Our target was SsrA-binding protein from Chloroflexota, a partner of the tmRNA that rescues stalled bacterial ribosomes. Its site was a patch of strands and loops flanked by helices, where hydrophobic side chains lay among many lysines and arginines.

The target sequence, possibly one domain of the protein, was: MARKNRKKKASANGAATSGTMATNRRVRYDYHLLDDFEAGLVLKGSEIKSIRDAKVDISNAYVRISDGEAWLVNAYIAPYESAGIWTQHEPLRERKLLLHRKEIEFLRGRVEQQGLTIVVQRIYIVRGVAKVAISLARGKRHEDRRETIRRRDQERDMARAMRR

We began with this 80-residue minibinder: QRYDEDDYNFTPEDALLYYNQLMDALEDGSFEDMSDSDLNLQYQLAKALYDKAKEEGDEEFKEEVEETMEKIEEVLEKRQ

Computed backbone of the complex, before any changes:
Amino acid sequence: MARKNRKKKASANGAATSGTMATNRRVRYDYHLLDDFEAGLVLKGSEIKSIRDAKVDISNAYVRISDGEAWLVNAYIAPYESAGIWTQHEPLRERKLLLHRKEIEFLRGRVEQQGLTIVVQRIYIVRGVAKVAISLARGKRHEDRRETIRRRDQERDMARAMRR
Amino acid sequence: QRYDEDDYNFTPEDALLYYNQLMDALEDGSFEDMSDSDLNLQYQLAKALYDKAKEEGDEEFKEEVEETMEKIEEVLEKRQ
């Protein structure tokens, strides 16, 4: 059914246009950013059109690894007014990220073994194709909390030793 | 390199969505401006769609996707 809808139309294709469509500026202040990755996005046709119009909000977005797949979660993509009922998307649906299998395994290991999270830095267009910049990240409060607990344990050990 | 050995994990439905995204973005259908990474991804997407089209008997789409694969192969070969 949908296979024949790819007839070329000279419409809102900013095909040579590259540009950032949304940025989460808070992640670099809330987290220590570690490794960076670029991922493709599996999008419905109505979603890419809204992204090209910069009608996307990633302020609450993050990445979840599940069953060998990476998912963009809580990314809001506004409905596209011209889309029909059958082509319209749910604005907050989860979207699969296209990453190499080895990248997904690496991310999963770092999240599970080191307590890291995967944050979303920006969504951008490269030659008309949507990409997502994501990063492994360590929360500054979690890091501060760990240091505080460790320091308190050291002080307790020293106090105990002094009583002996 | 990590990319030389990896496949992507996608369903035919995922492949169709991303394939259409790229094809819509190409104003004149030129693959020569794509990175090697994106060309390899698009080739893997096209191959999955070819297999699905063959299974379903969709000869017109199968031929379209086969032509896409051939164009990508030509570009990659010139870069070697």
């Amino acid at each position: 059914m949908a296979r024949k809808n790819r007839k070329k139309k000279a419409s809102a294709n900013g095909a040579a246009t590259s540009g950032t469509m949304a940025t989460n500026r808070r992640v670099r202040y809330d987290y220590h950013l570690l490794d960076d990755f670029e991922a493709g996005l599996v999008l419905k046709g109505s979603e890419i059109k809204s992204i090209r119009d910069a009608k996307v909000d990633i302020s609450n977005a993050y990445v979840r690894i599940s069953d060998g797949e990476a998912w963009l979660v809580n990314a809001y993509i506004a409905p596209y007014e011209s889309a029909g009922i059958w082509t319209q998307h749910e604005p907050l649906r989860e979207r699969k990220l296209l990453l190499h299998r080895k990248e997904i395994e690496f991310l999963r290991g770092r999240v599970e073994q080191q307590g890291l999270t995967i944050v979303v830095q920006r969504i951008y267009i490269v030659r008309g194709v949507a990409k997502v910049a994501i990063s492994l990240a360590r929360g500054k409060r979690h890091e501060d909390r760990r240091e505080t607990i460790r320091r308190r344990d050291q002080e307790r050990d020293m106090a105990r030793a002094m009583r002996r | 390199q990590r990319y030389d050995e990896d496949d992507y994990n996608f369903t035919p439905e995922d492949a169709l969505l991303y394939y259409n995204q790229l094809m819509d973005a190409l104003e004149d259908g030129s693959f020569e401006d794509m990175s090697d990474s994106d060309l390899n991804l698009q080739y893997q997407l096209a191959k999955a769609l070819y297999d699905k089209a063959k299974e379903e008997g969709d000869e017109e789409f199968k031929e379209e996707v086969e032509e896409t694969m051939e164009k990508i192969e030509e570009v990659l070969e010139k870069r070697q």

Every structure and binding effect described here was computed, and none was measured. Each trial was built on the best design so far, which I'll call the reference, and compared with it. All mutations were in the binder.

The first trial was p.Ala25Ile + p.Asp38Glu. Ala25, in a loop, rested against the target's Gly128, and Asp38, in the second helix, formed a salt bridge with the target's Lys131. The pair was predicted to stabilize the complex and became the reference. Ile25 reached Arg52 as well as Gly128, and Glu38 kept the bridge. As the pose shifted, the binder's Gln21 gained a backbone hydrogen bond with target Arg52, while its Glu5 lost a salt bridge to Lys102. Extra reach may have helped at either position.

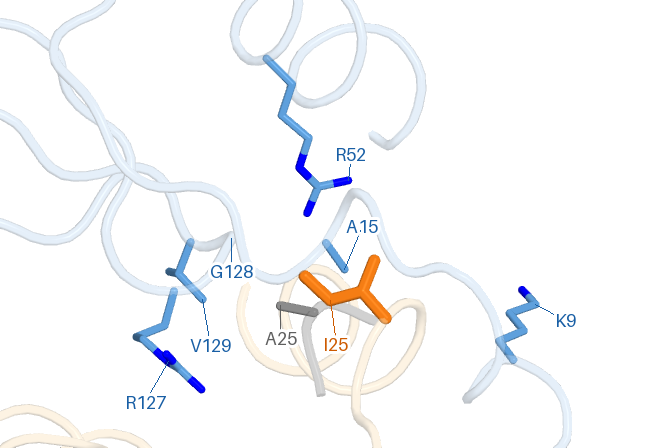
Here p.Ala25Ile is shown with the old side chain gray, the new one orange, and target residues, including Arg52 and Gly128, blue. Each close-up shows one of several predicted models, with close polar atoms joined by dashes; a bond that most other predictions lack is treated as absent in the text.

Next came p.Leu26Glu + p.Glu60Val. Leu26, in the loop, had no lasting target contact, and Glu60, in the third helix, only grazed the target's Ala2. This design was predicted to bind more tightly, so both mutations were carried forward. Neither new residue held a steady contact, but the pose moved, bringing binder Gln21 against Val129 and binder Glu38 against Lys131. Any benefit was probably indirect.

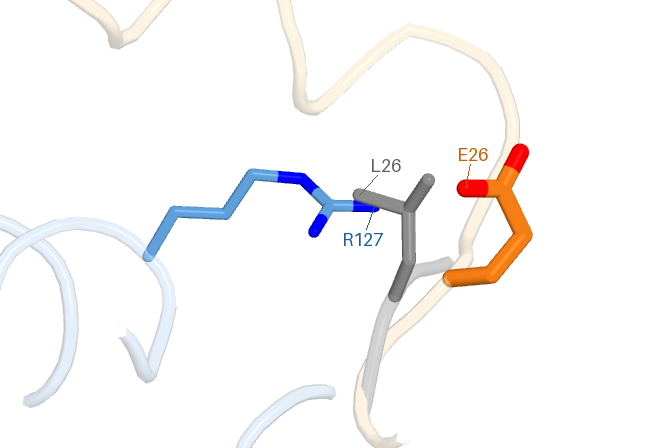
The site of p.Leu26Glu is shown with target Arg127, the old binder overlaid on the new pose.

Trial three, p.Asp14Glu, lengthened a first-helix residue that lay against the target's Val42 and Lys96, forming a salt bridge with the lysine. The prediction was weaker binding. Glu14 kept those contacts, and binder Asn9 gained a hydrogen bond to Arg101, but the binder's Glu38 now sat near the target's own Glu38. That repulsion may have contributed.

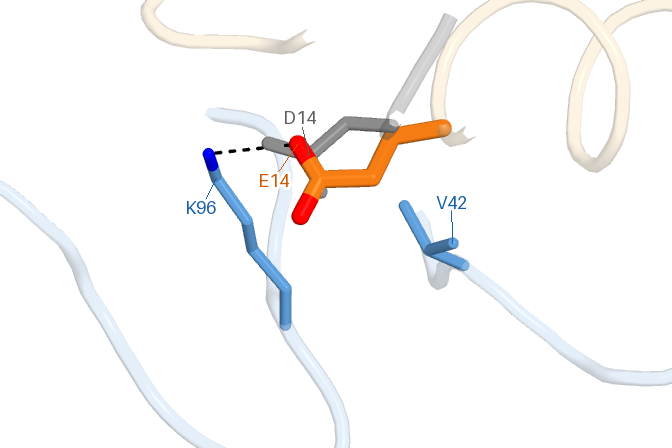
This view shows p.Asp14Glu with target Val42 and Lys96.

In trial four, p.Glu38Val replaced the glutamate that leaned on and paired with the target's Lys131. It was predicted to destabilize the complex severely. No reliable pose emerged, so the new contacts were unknown. Valine is short and uncharged, and losing the salt bridge was the likely cost.

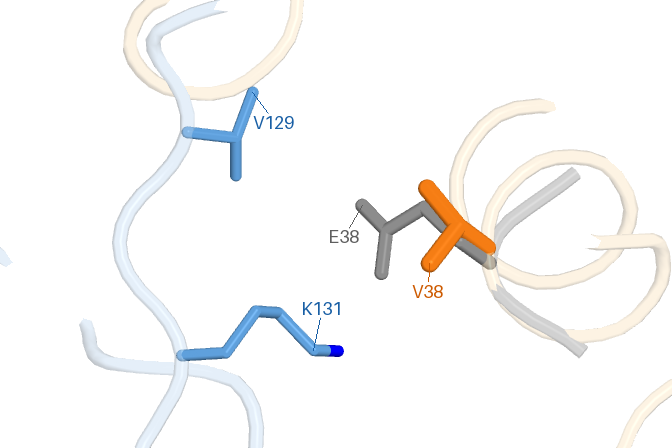
The p.Glu38Val variant is overlaid on the earlier pose, beside target Val129 and Lys131.

Trial five was p.Leu22Phe, at a first-helix leucine that touched the target's Arg127 and Val129. The variant was predicted to bind more weakly. Phe22 retained only Val129, and binder Glu38 stopped packing against Lys131. Perhaps the rigid ring fitted this spot less well.

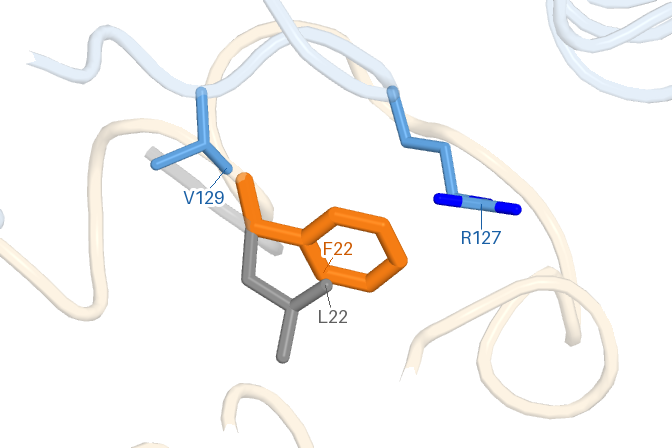
Target Arg127 and Val129 accompany p.Leu22Phe.

Trial six combined p.Tyr18Phe + p.Leu22Asp. Tyr18, in the first helix, lay across the target's Gly40, Leu41, Leu98 and Val129 and hydrogen-bonded to Lys131, while Leu22 met Arg127 and Val129. Predicted binding was far weaker, and the binder could not be placed with confidence. Removing the hydroxyl or putting a charge beside Val129 could each have been responsible.

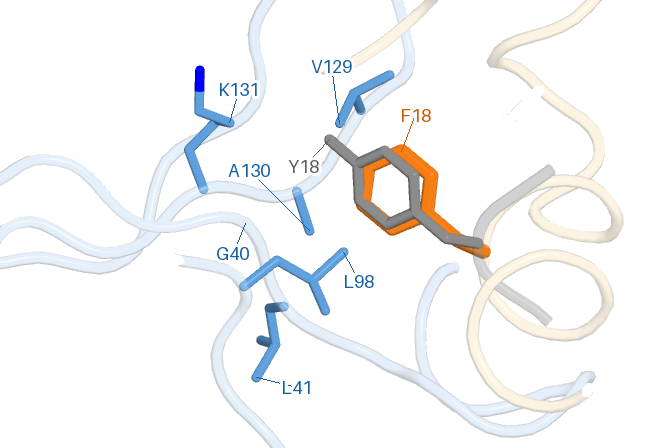
Here p.Tyr18Phe appears among target Gly40, Leu41, Leu98, Val129 and Lys131.

Trial seven returned to the loop with p.Ile25Phe + p.Glu26Leu. Ile25 sat against the target's Arg52 and Gly128, and Glu26 had no steady partner. Together the mutations were predicted to destabilize the complex. Phe25 kept both contacts and added Thr17, while Leu26 brushed Lys8. Those contacts did not explain the loss, although giving up an acid near so basic a target might have mattered.

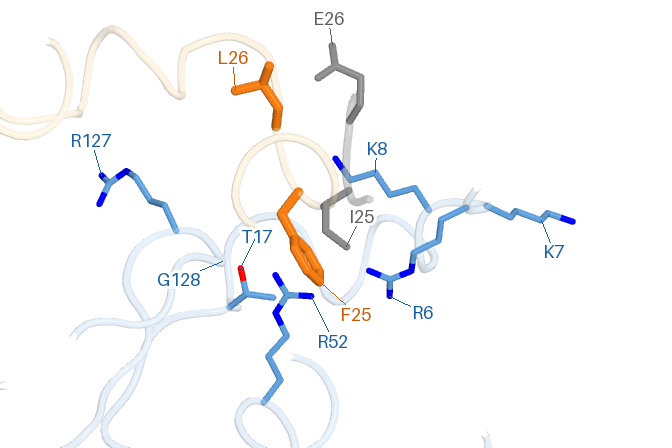
This close-up shows p.Ile25Phe + p.Glu26Leu with target Lys8, Thr17, Arg52 and Gly128.

Trial eight was p.Gln21Ile + p.Asp33Ser. Gln21, in the first helix, hydrogen-bonded to the backbone of target Leu41 and Ala130, touched Ile48 and Val129, and made its backbone bond with Arg52. Asp33, in a loop, merely skimmed target Val126. The design was predicted to bind much more weakly and had no dependable pose. Isoleucine's side chain cannot form hydrogen bonds, which made position 21 the likelier cause, though it was not tested alone.

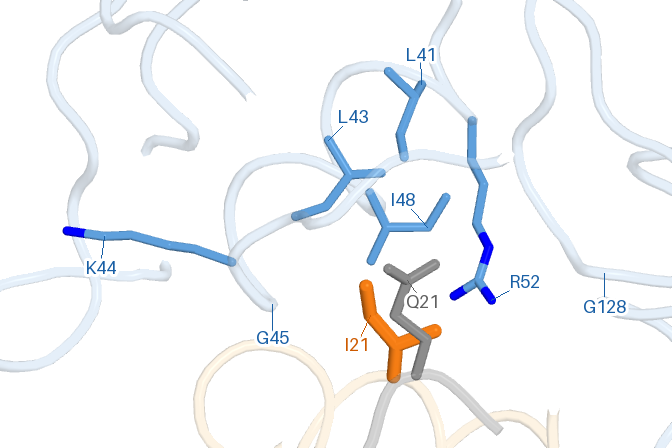
Target Leu41, Ile48 and Arg52 are drawn around p.Gln21Ile.

Trial nine, p.Gln21Asn + p.Glu27Tyr, shortened that same glutamine and replaced a loop glutamate resting on the target's Lys8. A large destabilization was predicted. Asn21 still touched Ile48 but bonded to the backbone of Leu43 instead, and Tyr27 barely reached Lys7. In the shifted pose, binder Tyr18 lost Gly40 and its bond to Lys131, and binder Leu22 lost Val129. The shorter amide may have pulled the helix out of place, though Tyr27 could have contributed.

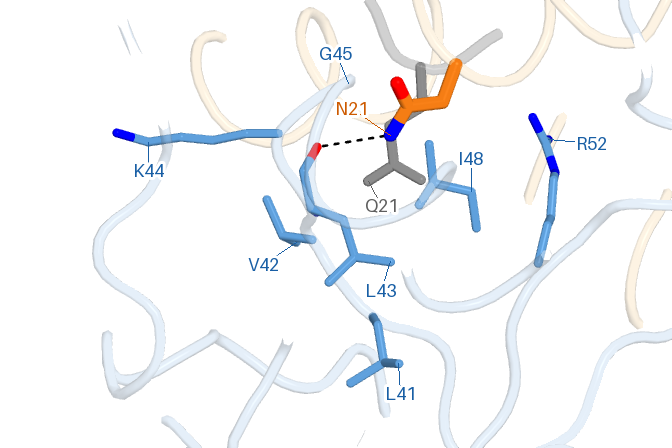
Here p.Gln21Asn is seen with target Leu41, Leu43 and Ile48.

Trial ten paired p.Asn9Arg + p.Leu22Phe. Asn9, in the loop before the first helix, hydrogen-bonded to the backbone of target Gly68, and Leu22 touched Arg127 and Val129. The pair was predicted to bind more weakly. Arg9 kept the Gly68 bond, contacted Glu69 and Ile104, and made a backbone-to-backbone bond with Leu99, but brought its positive charge close to Arg101. Phe22 again kept only Val129, and binder Gln21 and Glu38 lost some packing. Since Phe22 had been unfavorable alone, the arginine's own effect remained unclear.

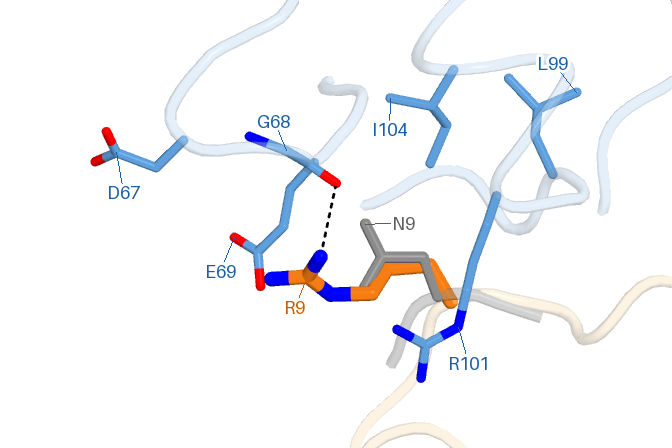
This view shows p.Asn9Arg with target Gly68, Glu69, Leu99, Arg101 and Ile104.

Trial eleven, p.Ile25Lys + p.Glu27Asp, changed the loop residues touching the target's Arg52 and Gly128, and its Lys8, respectively. Predicted binding was essentially unchanged, and the reference stayed. Lys25 lay against Arg127, which Asp27 just grazed. Binder Asn9 gained a hydrogen bond to Arg101 while Tyr18 lost its bond to Lys131, so gains and losses may have cancelled.

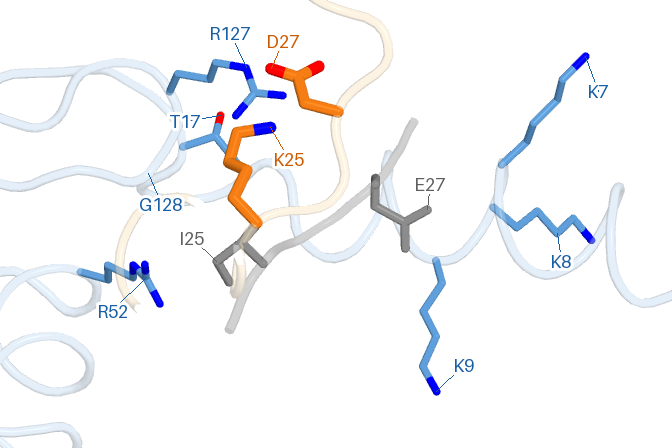
Target Lys8, Arg52, Arg127 and Gly128 are shown with p.Ile25Lys + p.Glu27Asp.

In trial twelve we had p.Asp7Glu + p.Glu26Tyr. Asp7, in the opening loop, shared a backbone hydrogen bond with the target's Arg101, while Glu26 lacked a regular contact. These mutations were predicted to destabilize the complex greatly. Yet Glu7 kept its bond and added a salt bridge to Arg101, and Tyr26 bonded to the backbone of Arg127. Binder Glu38 lost its packing on Lys131, but the contacts hardly accounted for so large a drop.

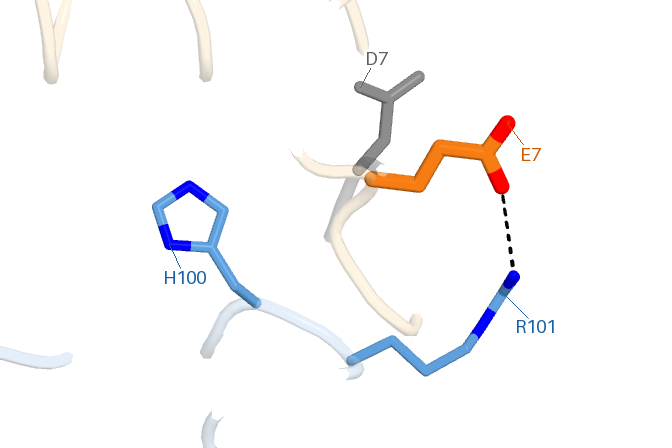
Here p.Asp7Glu is drawn with target His100 and Arg101.

Trial thirteen was p.Glu5Phe + p.Leu22Ile. Glu5, in the opening loop, no longer held a steady contact, and Leu22 lay on the target's Arg127 and Val129. Much weaker binding was predicted. Phe5 made a backbone hydrogen bond with Arg101, Ile22 kept only Val129, and binder Gln21 and Glu38 lost their packing on Val129 and Lys131. Isoleucine's branching close to the backbone may have suited the helix poorly, or the lost acid may have mattered.

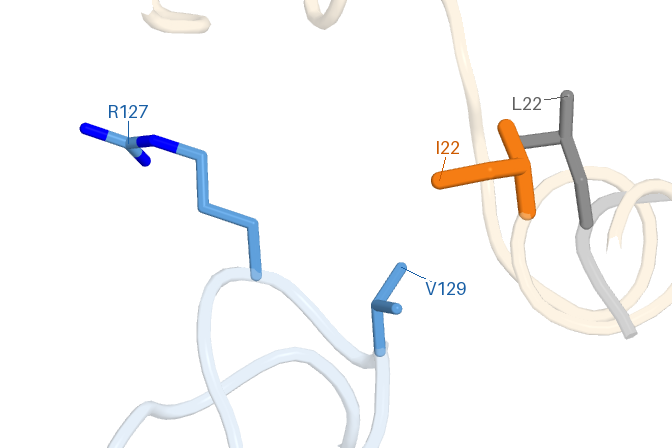
This close-up shows p.Leu22Ile with target Arg127 and Val129.

Trial fourteen, p.Leu22Tyr + p.Ile25Gly, altered that leucine along with the isoleucine on the target's Arg52 and Gly128. The combination was predicted to destabilize the complex. Tyr22 touched only Val129, and Gly25 scarcely met Arg52. Binder Glu27 gained a hydrogen bond to Thr17, but Glu38 again lost packing on Lys131. An awkward ring and a missing side chain were both plausible causes.

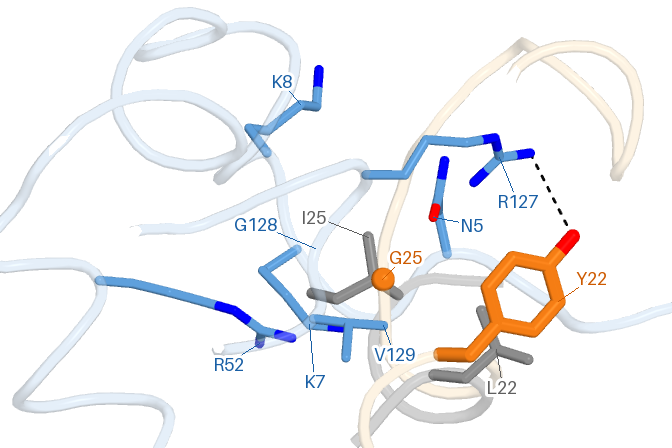
Target Arg52, Arg127, Gly128 and Val129 are drawn with p.Leu22Tyr + p.Ile25Gly.

Trial fifteen, p.Asn9Val, replaced the loop asparagine that bonded to the backbone of target Gly68. The variant was predicted to bind more tightly and became the reference. Val9 gave up Gly68, formed a backbone-to-backbone bond with Leu99, and nestled against Arg101 and Ile104. Arg9 had also reached Leu99 and Ile104, but valine probably offered a compact hydrophobic fit without repelling Arg101.

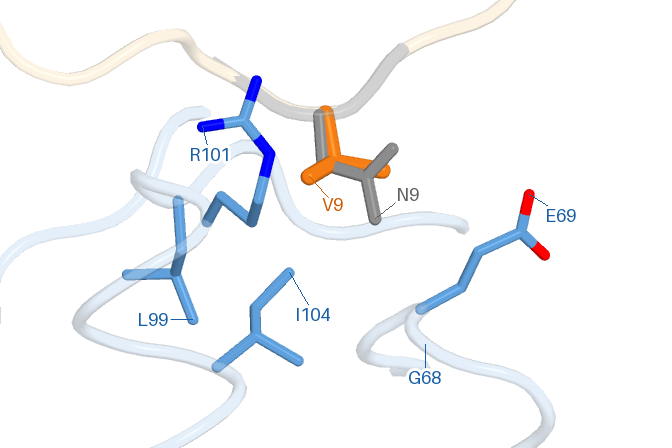
Here p.Asn9Val is shown with target Gly68, Leu99, Arg101 and Ile104.

That design was the best overall. It carried p.Asn9Val + p.Ala25Ile + p.Leu26Glu + p.Asp38Glu + p.Glu60Val, had a confidently modelled interface, and was predicted to bind far more tightly than the starting design.

Its sequence was: QRYDEDDYVFTPEDALLYYNQLMDIEEDGSFEDMSDSELNLQYQLAKALYDKAKEEGDEVFKEEVEETMEKIEEVLEKRQ

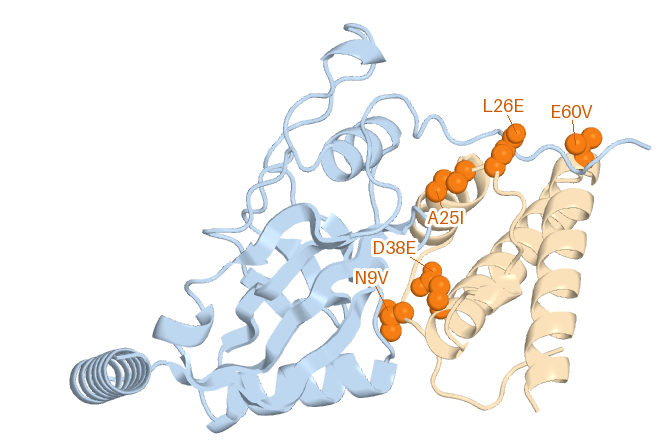
The whole final complex has the target in pale blue, the binder in pale orange, and side chains differing from the start as orange spheres.

So what did this target want? The predictions favored a first helix with Tyr18 across the hydrophobic patch at the target's Leu41, Leu98 and Val129, and Gln21 reaching the backbone of Leu41 and Ala130, though neither binder residue was changed alone. Leucine was preferred at binder position 22, against Val129. Its Arg127 contact was absent from the final model, so shape may have mattered more than that contact.

Around this core, the predictions favored acids facing the target's lysines, with Asp14 at Lys96 and Glu38 at Lys131. They also favored a small hydrophobic residue at binder position 9, where the loop ran along the target's Leu99 to Arg101. More tentatively, they supported Ile25 against Arg52 and Gly128, and Glu26, which finally rested on Lys8.

The things to avoid in the binder were losing the acid at 38, lengthening the one at 14, and probably putting rings at 22 or changing the amide at 21. Extra contacts alone did not guarantee tighter predicted binding.